The target was a DUF922 domain-containing protein from Pedobacter.

Target sequence: MKINPLPLLLSMLFLTPFLASSQHLRPHDIPKVTLADFKASVKPNAPYPVYINVRIYYRIDSVVKLSDLAYKLKVITKVEQNTGGSFFDQVKVPRKEVDALLNHEQGHLLIGFIIGNKIEKLMSEFIYTADFQGEVRYKFQEYERRLSELHNEYDTATNHSTYKDAQKEWDKKLKLMFEQTWQPEK

Starting binder sequence: MGYVEVRRKTKSGEEIPVRVYFDEEGNAYPAADWVDADSDVEDALDFTEEELEELYQRYLREQR

In silico complex, binder last:
Amino acid sequence: MKINPLPLLLSMLFLTPFLASSQHLRPHDIPKVTLADFKASVKPNAPYPVYINVRIYYRIDSVVKLSDLAYKLKVITKVEQNTGGSFFDQVKVPRKEVDALLNHEQGHLLIGFIIGNKIEKLMSEFIYTADFQGEVRYKFQEYERRLSELHNEYDTATNHSTYKDAQKEWDKKLKLMFEQTWQPEK
Amino acid sequence: MGYVEVRRKTKSGEEIPVRVYFDEEGNAYPAADWVDADSDVEDALDFTEEELEELYQRYLREQR
């Protein structure tokens, strides 16, 4: 079966290894979060009516053996919204608050990219042993766990979007944090 | 280090890419591609010596 090459080429750019390079996106290239991106069934017992599932993945992009005792890795990360794990209860959310909540969830996606960029740097700077596969996995889990406290800090400070002045300050804060972690590809 | 890429099944039945890196002595270092904190990739990384030898021979052929 042959697929139209133009749509396929655009899809391949989404799915190819070159997506690893796109993790160095400029701030305006980060996908805008819309209602269509929340495809999971609403959870009526959830503590909040909106949930975005942001996933961070890693891979080893190259390995350099410096010695029998020292290995250097290039680790790259990929960040995406899991649309099938994200829900937005349009019945519970007043219609006039939808845009504010989407902006709040946009902040969580941006936090994902901030964390992914930090992990990429920290794990690529580390010097591993011959057991680097296990060490990489352990380091990723530890860094993601620690750095993901930013999601909680964000929600606490903004009260999940309802503290409007705090939300405005965090919108600026997250943009600055992303710009400080962003490393444009040369 | 060079590598070969194969697809392996996780415990849940998902097929994922795995890169197997080789050093100059032929030692193999499997690494799963695109994993997250919750991924259970142990079964996908569990190669037998026979499987690793076959991948090493494939790696050597692909160097040509």

All structures and effects on binding described here were computed, and none was tested experimentally.

## Mutant 1

R19→K + P30→R + A37→Q in the binder was a predicted regression from the starting design. On the binder's second strand, R19 had hydrogen-bonded to the backbone of target I60 and D61, whereas the shorter lysine reached only I60. On the third strand, R30 kept proline's backbone bond to target Q133 and added packing there. In the following loop, Q37 exchanged a backbone bond to target Q141 for contact with E144. The lost bonds may have mattered, but no single mutation could be blamed.

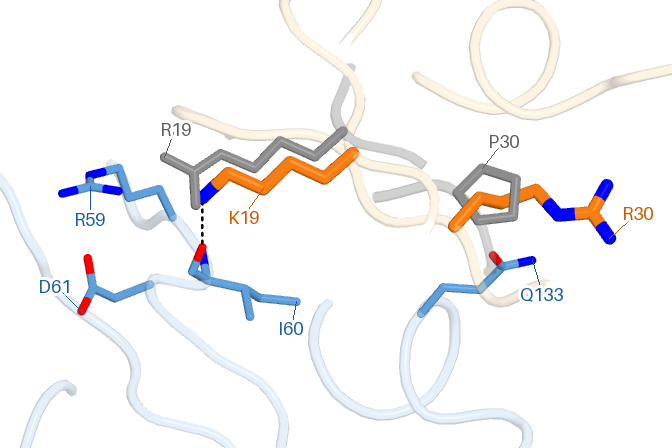
R19→K and P30→R with target R59, I60, D61 and Q133; close-ups show old side chains in gray, new ones in orange and target residues in blue. Throughout, dashed lines are the polar contacts of just the one model drawn; the discussion ignores those that don't recur across predictions.

## Mutant 2

Introduced into the binder, W34→Y gave a much lower predicted affinity. W34, in the loop after the third strand, lay against target Y57, Y58, R59, I76, T77 and K78 and shared a backbone hydrogen bond with Y58. Tyrosine kept all of this except the T77 contact. Its smaller ring and polar hydroxyl may have suited this surface less well, although the contacts did not fully explain so large a loss.

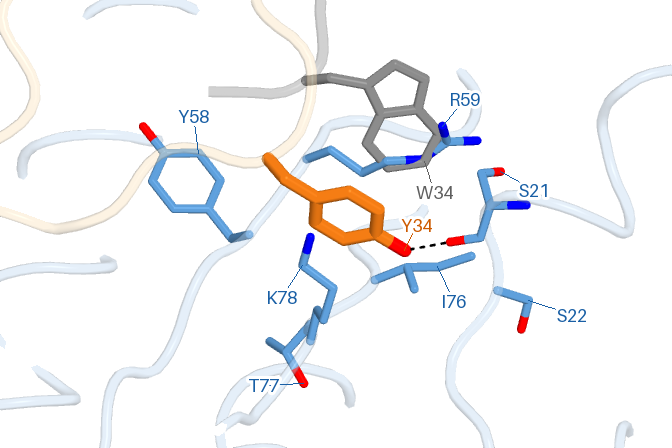
W34→Y with target Y58, R59, I76, T77 and K78.

## Mutant 3

For R19→E + W34→E + A37→I, the predicted outcome was a large loss of affinity. No reliable complex emerged, so new contacts could not be assigned. The mutations removed both the arginine that bonded to the target backbone and the broadly packed tryptophan, and their effects could not be separated.

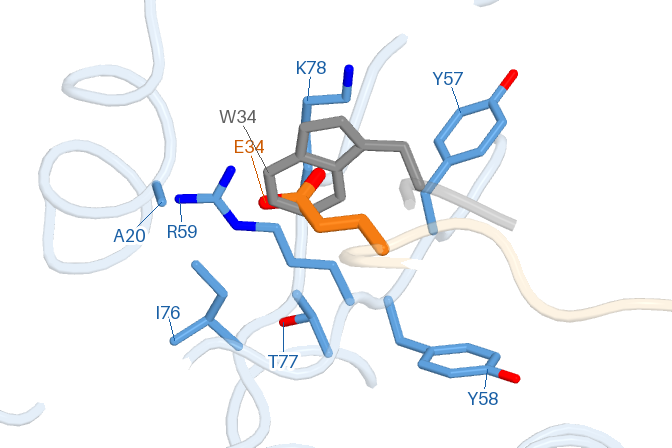
W34→E, overlaid on the earlier design's pose, with target Y57, Y58, R59 and I76.

## Mutant 4

R19→D + W34→A + S39→W was a large predicted regression, with no dependable binding position. Alanine could not cover the target surface that tryptophan had, and binder loop residue S39, whose backbone had bonded to target R137, became much bulkier. Any of the three mutations could have contributed.

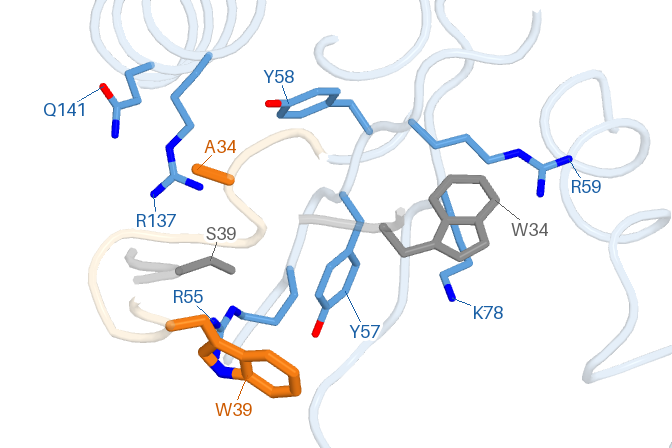
W34→A and S39→W, overlaid on the earlier design's pose, with target Y57, Y58, R59 and R137.

## Mutant 5

With A37→E, predicted affinity was essentially conserved. The binder lost its backbone bond to target Q141 and placed a negative charge near target E144. Meanwhile, binder D38 gained a salt bridge with target R55, and binder V35 met target R137. These changes may have offset each other, and the starting design was retained.

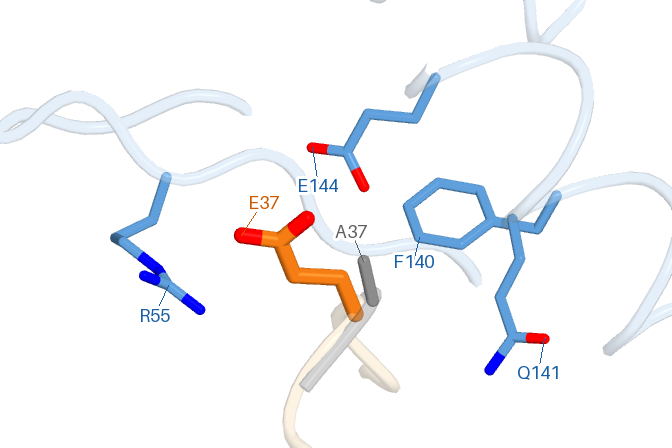
A37→E with target R55, F140, Q141 and E144.

## Mutant 6

The predicted result of R19→A was a loss of affinity. Alanine could not make arginine's bonds to target I60 and D61, and the binder shifted, bringing A19 against target F18. Binder M1 and Y21 also lost their bonds to the backbone of target V63 and I60, respectively. Arginine thus appeared to help position the binder, despite lying near the like-charged target R59.

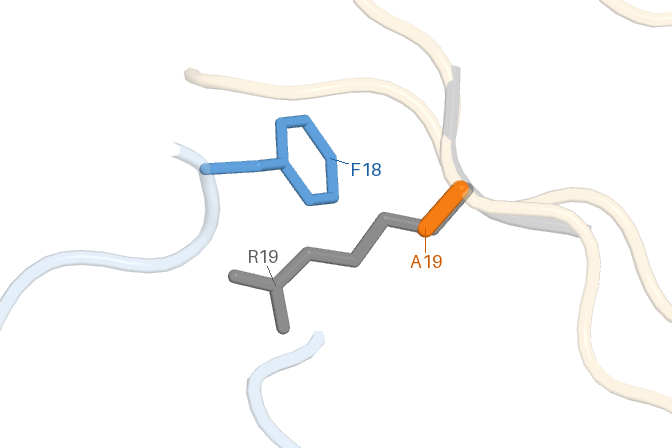
R19→A with target F18, the old binder overlaid on the new pose.

## Mutant 7

Y29→V + A31→Q + V35→W was predicted to fall far behind the best design so far. Binder Y29 had bonded to target Y71 and rested against F132, while binder V35 had paired with the backbone of target Y58. The mutant bound in a different pose, with Q31 against target F126 and I127, V29 grazing N4 and P7, and W35 grazing Y143. These contacts said little about each mutation's fit at the original site.

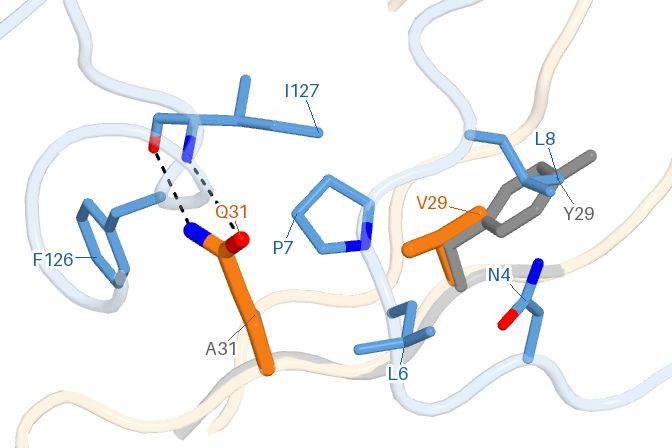
Y29→V and A31→Q with target N4, P7, F126 and I127, the old binder overlaid on the new pose.

## Mutant 8

Together, W34→Y + V35→P + L45→S sharply reduced predicted affinity and left the binder's placement uncertain. W34→Y had already been costly alone. Proline also lacks an amide hydrogen and could have disrupted backbone pairing with target Y58. L45, in the binder's first helix, had made no consistent target contact.

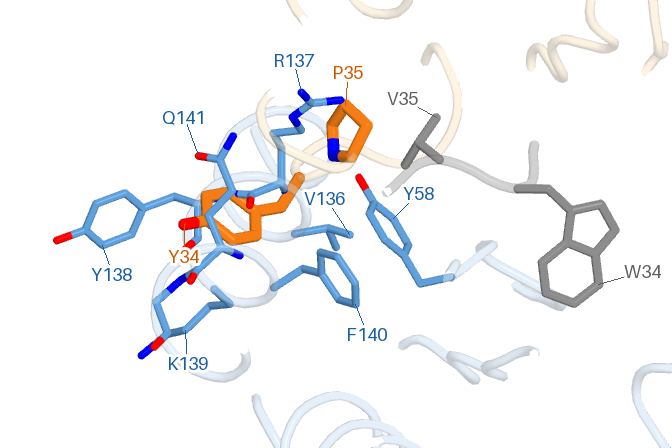
W34→Y and V35→P, overlaid on the earlier design's pose, with target Y58, R137 and F140.

## Mutant 9

For V35→G, the prediction was a large loss of affinity, without a credible pose. Valine had both packed against target Y58 and bonded to its backbone. Its branched side chain favors an extended backbone, so flexible glycine probably loosened this pairing as well as removing the packing.

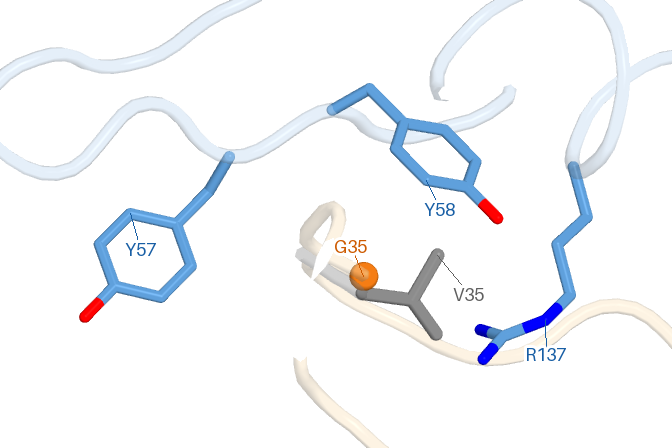
V35→G with target Y57, Y58 and R137.

## Mutant 10

W34→D was a large predicted regression, and the complex could not be modeled with confidence. Target R59 and K78 were nearby, but a small acid apparently could not replace a broad ring lying against their long side chains and target Y57 and I76.

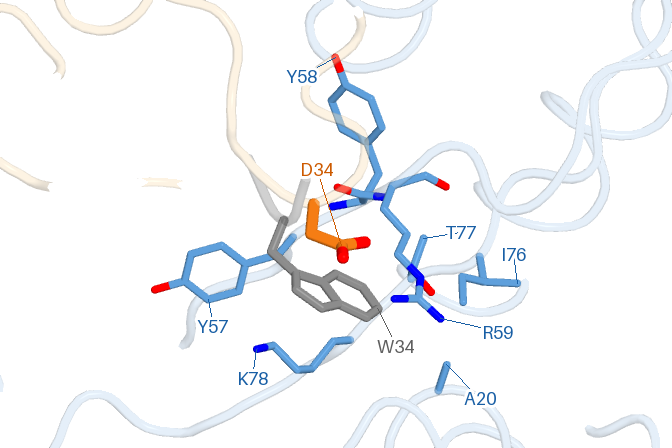
W34→D, overlaid on the earlier design's pose, with target Y57, R59, I76 and K78.

## Mutant 11

Introducing W34→F lowered predicted affinity, though less than tyrosine had. Phenylalanine touched the same target residues as tryptophan, but the pose shifted and the backbone bond to target Y58 disappeared. Binder R19 also lost its bond to target I60, and binder D33 its packing against target R59. The larger indole ring seemed necessary to seat the loop fully.

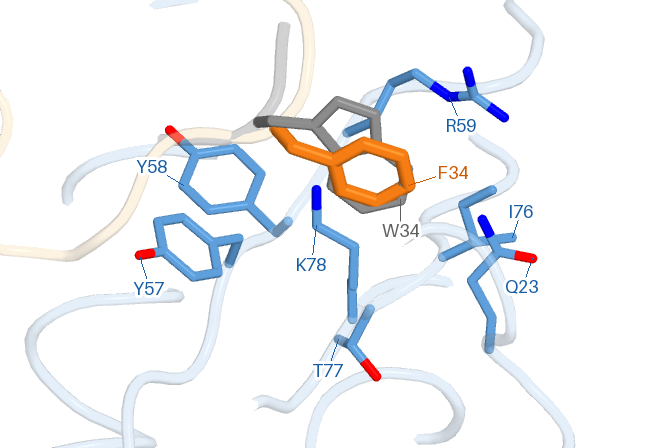
W34→F with target Y57, Y58, R59, I76, T77 and K78.

## Mutant 12

The predicted outcome of P30→A was a loss of affinity. The backbone bond to target Q133 survived, but the binder shifted. Proline's rigidity may have helped shape the third strand, although the contacts offered no direct explanation.

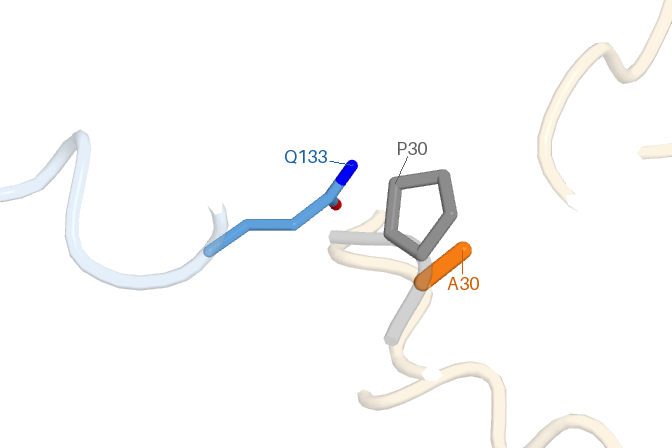
P30→A with target Q133.

## Mutant 13

M1→A + P30→N + A31→R was a large predicted step back, with no reliable arrangement of the two chains. Binder M1 had lain against target V63 and Y71 and paired with the V63 backbone, while binder A31 had only brushed target I60 and Q133. Lost packing, lost proline rigidity and crowding by arginine were all possible causes.

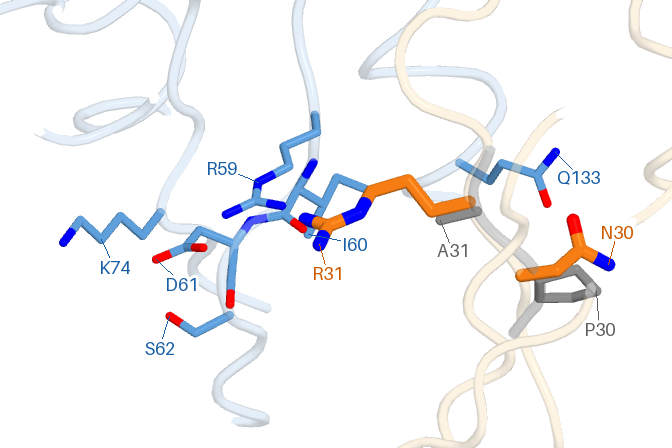
A31→R and P30→N, overlaid on the earlier design's pose, with target I60, D61 and Q133.

## Mutant 14

With L45→A, predicted affinity was compromised. Leucine had made no consistent target contact, and alanine only skimmed target Q133. The interface did not explain the loss, which may instead have reflected poorer packing of the binder's own helix.

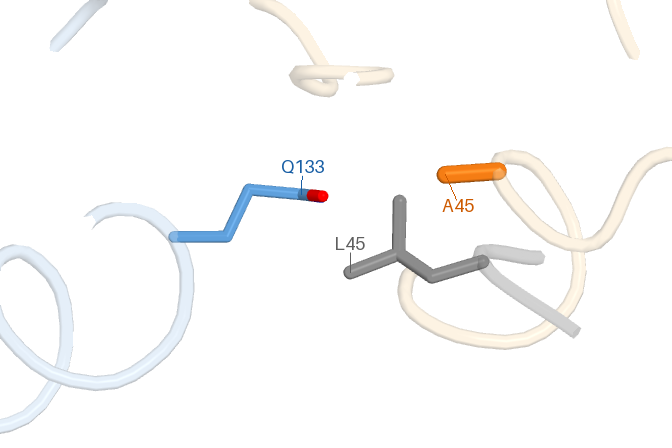
L45→A with target Q133.

## Mutant 15

For Y29→E, the predicted outcome was a large gain of affinity. Tyrosine's bond to target Y71 was lost, but glutamate bonded to the backbone of target Q133 and nestled against D131, F132 and Q133. Binder P30 gave up its bond to Q133, while binder M1, Y21 and A31 gained packing against target K65, F132 and Q133, respectively.

Target F132 and Q133 begin a helix, where exposed backbone amides commonly welcome a carboxylate. This interaction and the closer fit probably outweighed repulsion from target D131. The mutant became the best design so far, and Y29→E was carried forward.

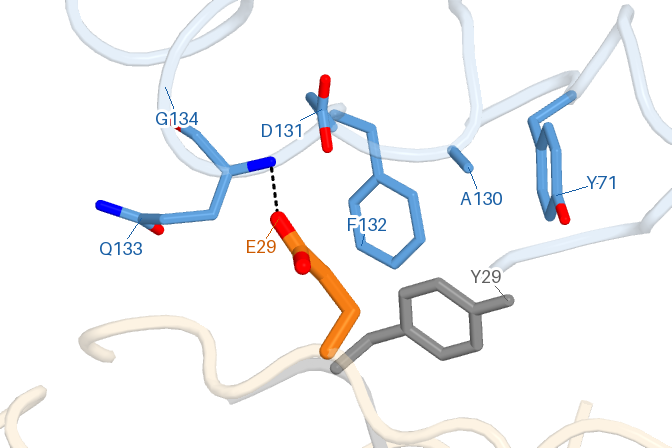
Y29→E with target Y71, D131, F132 and Q133.

## Mutant 16

D36→S was a large predicted regression from the best design so far. In the binder loop, serine kept contact with target Y57 but reduced the salt bridge with target R55 to a hydrogen bond. Target R137 lost its bonds to the backbone of binder residues 36 and 37 and its contact with binder V41. In this background, the loop appeared to be less securely held.

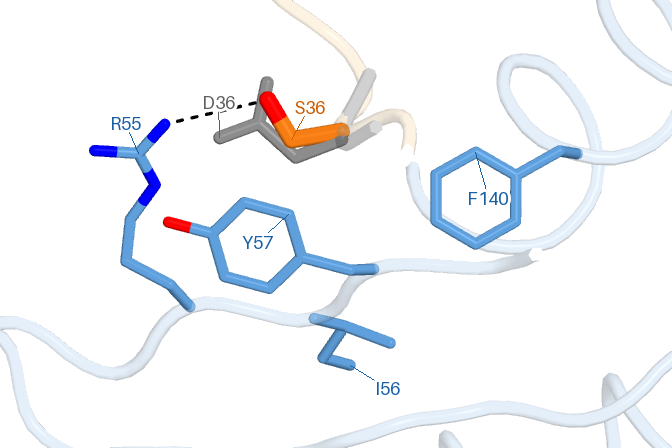
D36→S with target R55, I56, Y57 and F140.

## Mutant 17

Introduced together, Y21→W + D36→S + S39→T improved predicted affinity. On the binder's second strand, W21 lost tyrosine's bond to the target I60 backbone but extended its packing from target I60, V63 and F132 to include D61 and S62. S36 again bonded to target R55, and this time its backbone bond to target R137 survived. T39 kept serine's backbone bond to R137.

The wider ring may have covered this largely hydrophobic patch better, and branched threonine may have steadied the loop, but neither was tested alone. D36→S, costly by itself, was evidently tolerated in their company. All three mutations were carried forward in the new best design so far.

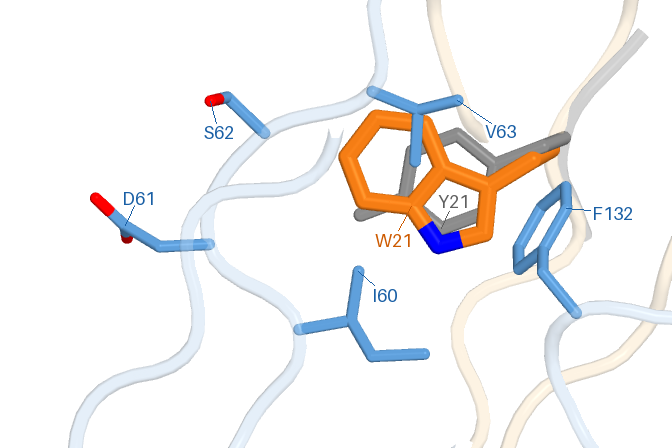
Y21→W with target I60, D61, S62, V63 and F132.

## Mutant 18

The predicted result of A31→Q was a large loss of affinity. Alanine had sat against target Q133, and glutamine reached target I60 as well. However, binder W21 lost contact with target F132, and target K65 lost both its packing with binder M1 and its salt bridge with binder D23. The longer side chain probably wedged the surfaces apart, consistent with the poor predictions for both combinations that had enlarged position 31.

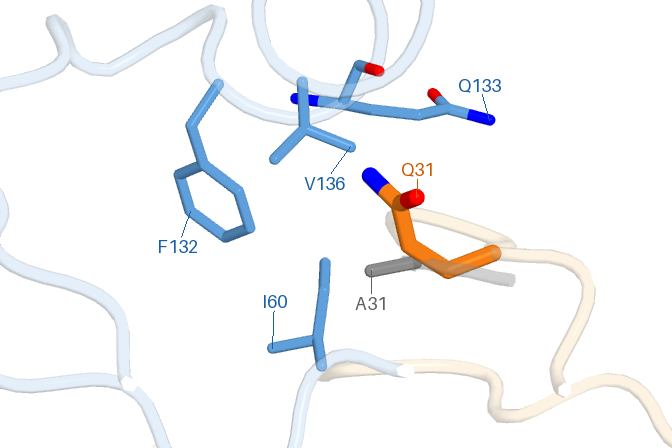
A31→Q with target I60, F132, Q133 and V136.

## Final design

Mutant 17 was the best design overall, carrying Y21→W + Y29→E + D36→S + S39→T. Its interface was modeled with confidence, and its predicted binding was far better than that of the starting design.

Final binder sequence: MGYVEVRRKTKSGEEIPVRVWFDEEGNAEPAADWVSADTDVEDALDFTEEELEELYQRYLREQR

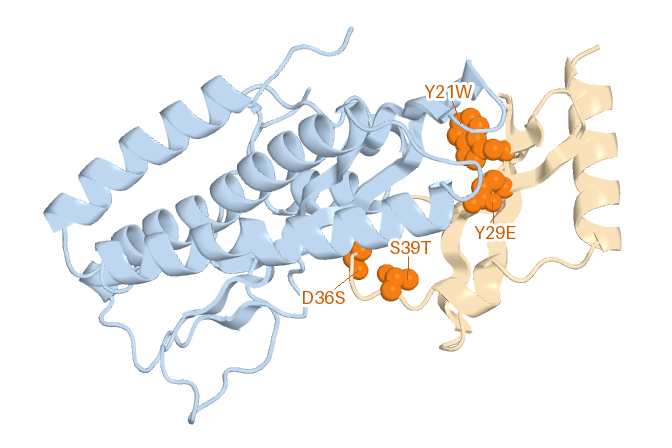
The whole final complex, with the target in pale blue, the binder in pale orange and side chains that differ from the start as orange spheres.

The predictions favored a binder spanning the target strand around Y57–V63 and the helix beginning at F132. They favored tryptophan at binder position 34, against target Y57–R59 and I76–K78, followed by valine at 35 pairing with target Y58. Arginine was preferred at binder position 19, bonding to the backbone of target I60 and D61, and glutamate at 29, bonding to that of target Q133. A large aromatic at binder position 21 covered target I60, V63 and F132, while binder M1 and D23 engaged target V63 and K65, and binder D33 and D38 formed salt bridges with target R59 and R55.

The predictions also favored keeping binder P30 and L45, a small side chain at 31, and the loop's backbone bonds to target R137. They argued against replacing binder W34 even with another aromatic, placing glycine at 35, shortening R19, or removing the charge at 36 without the accompanying mutations.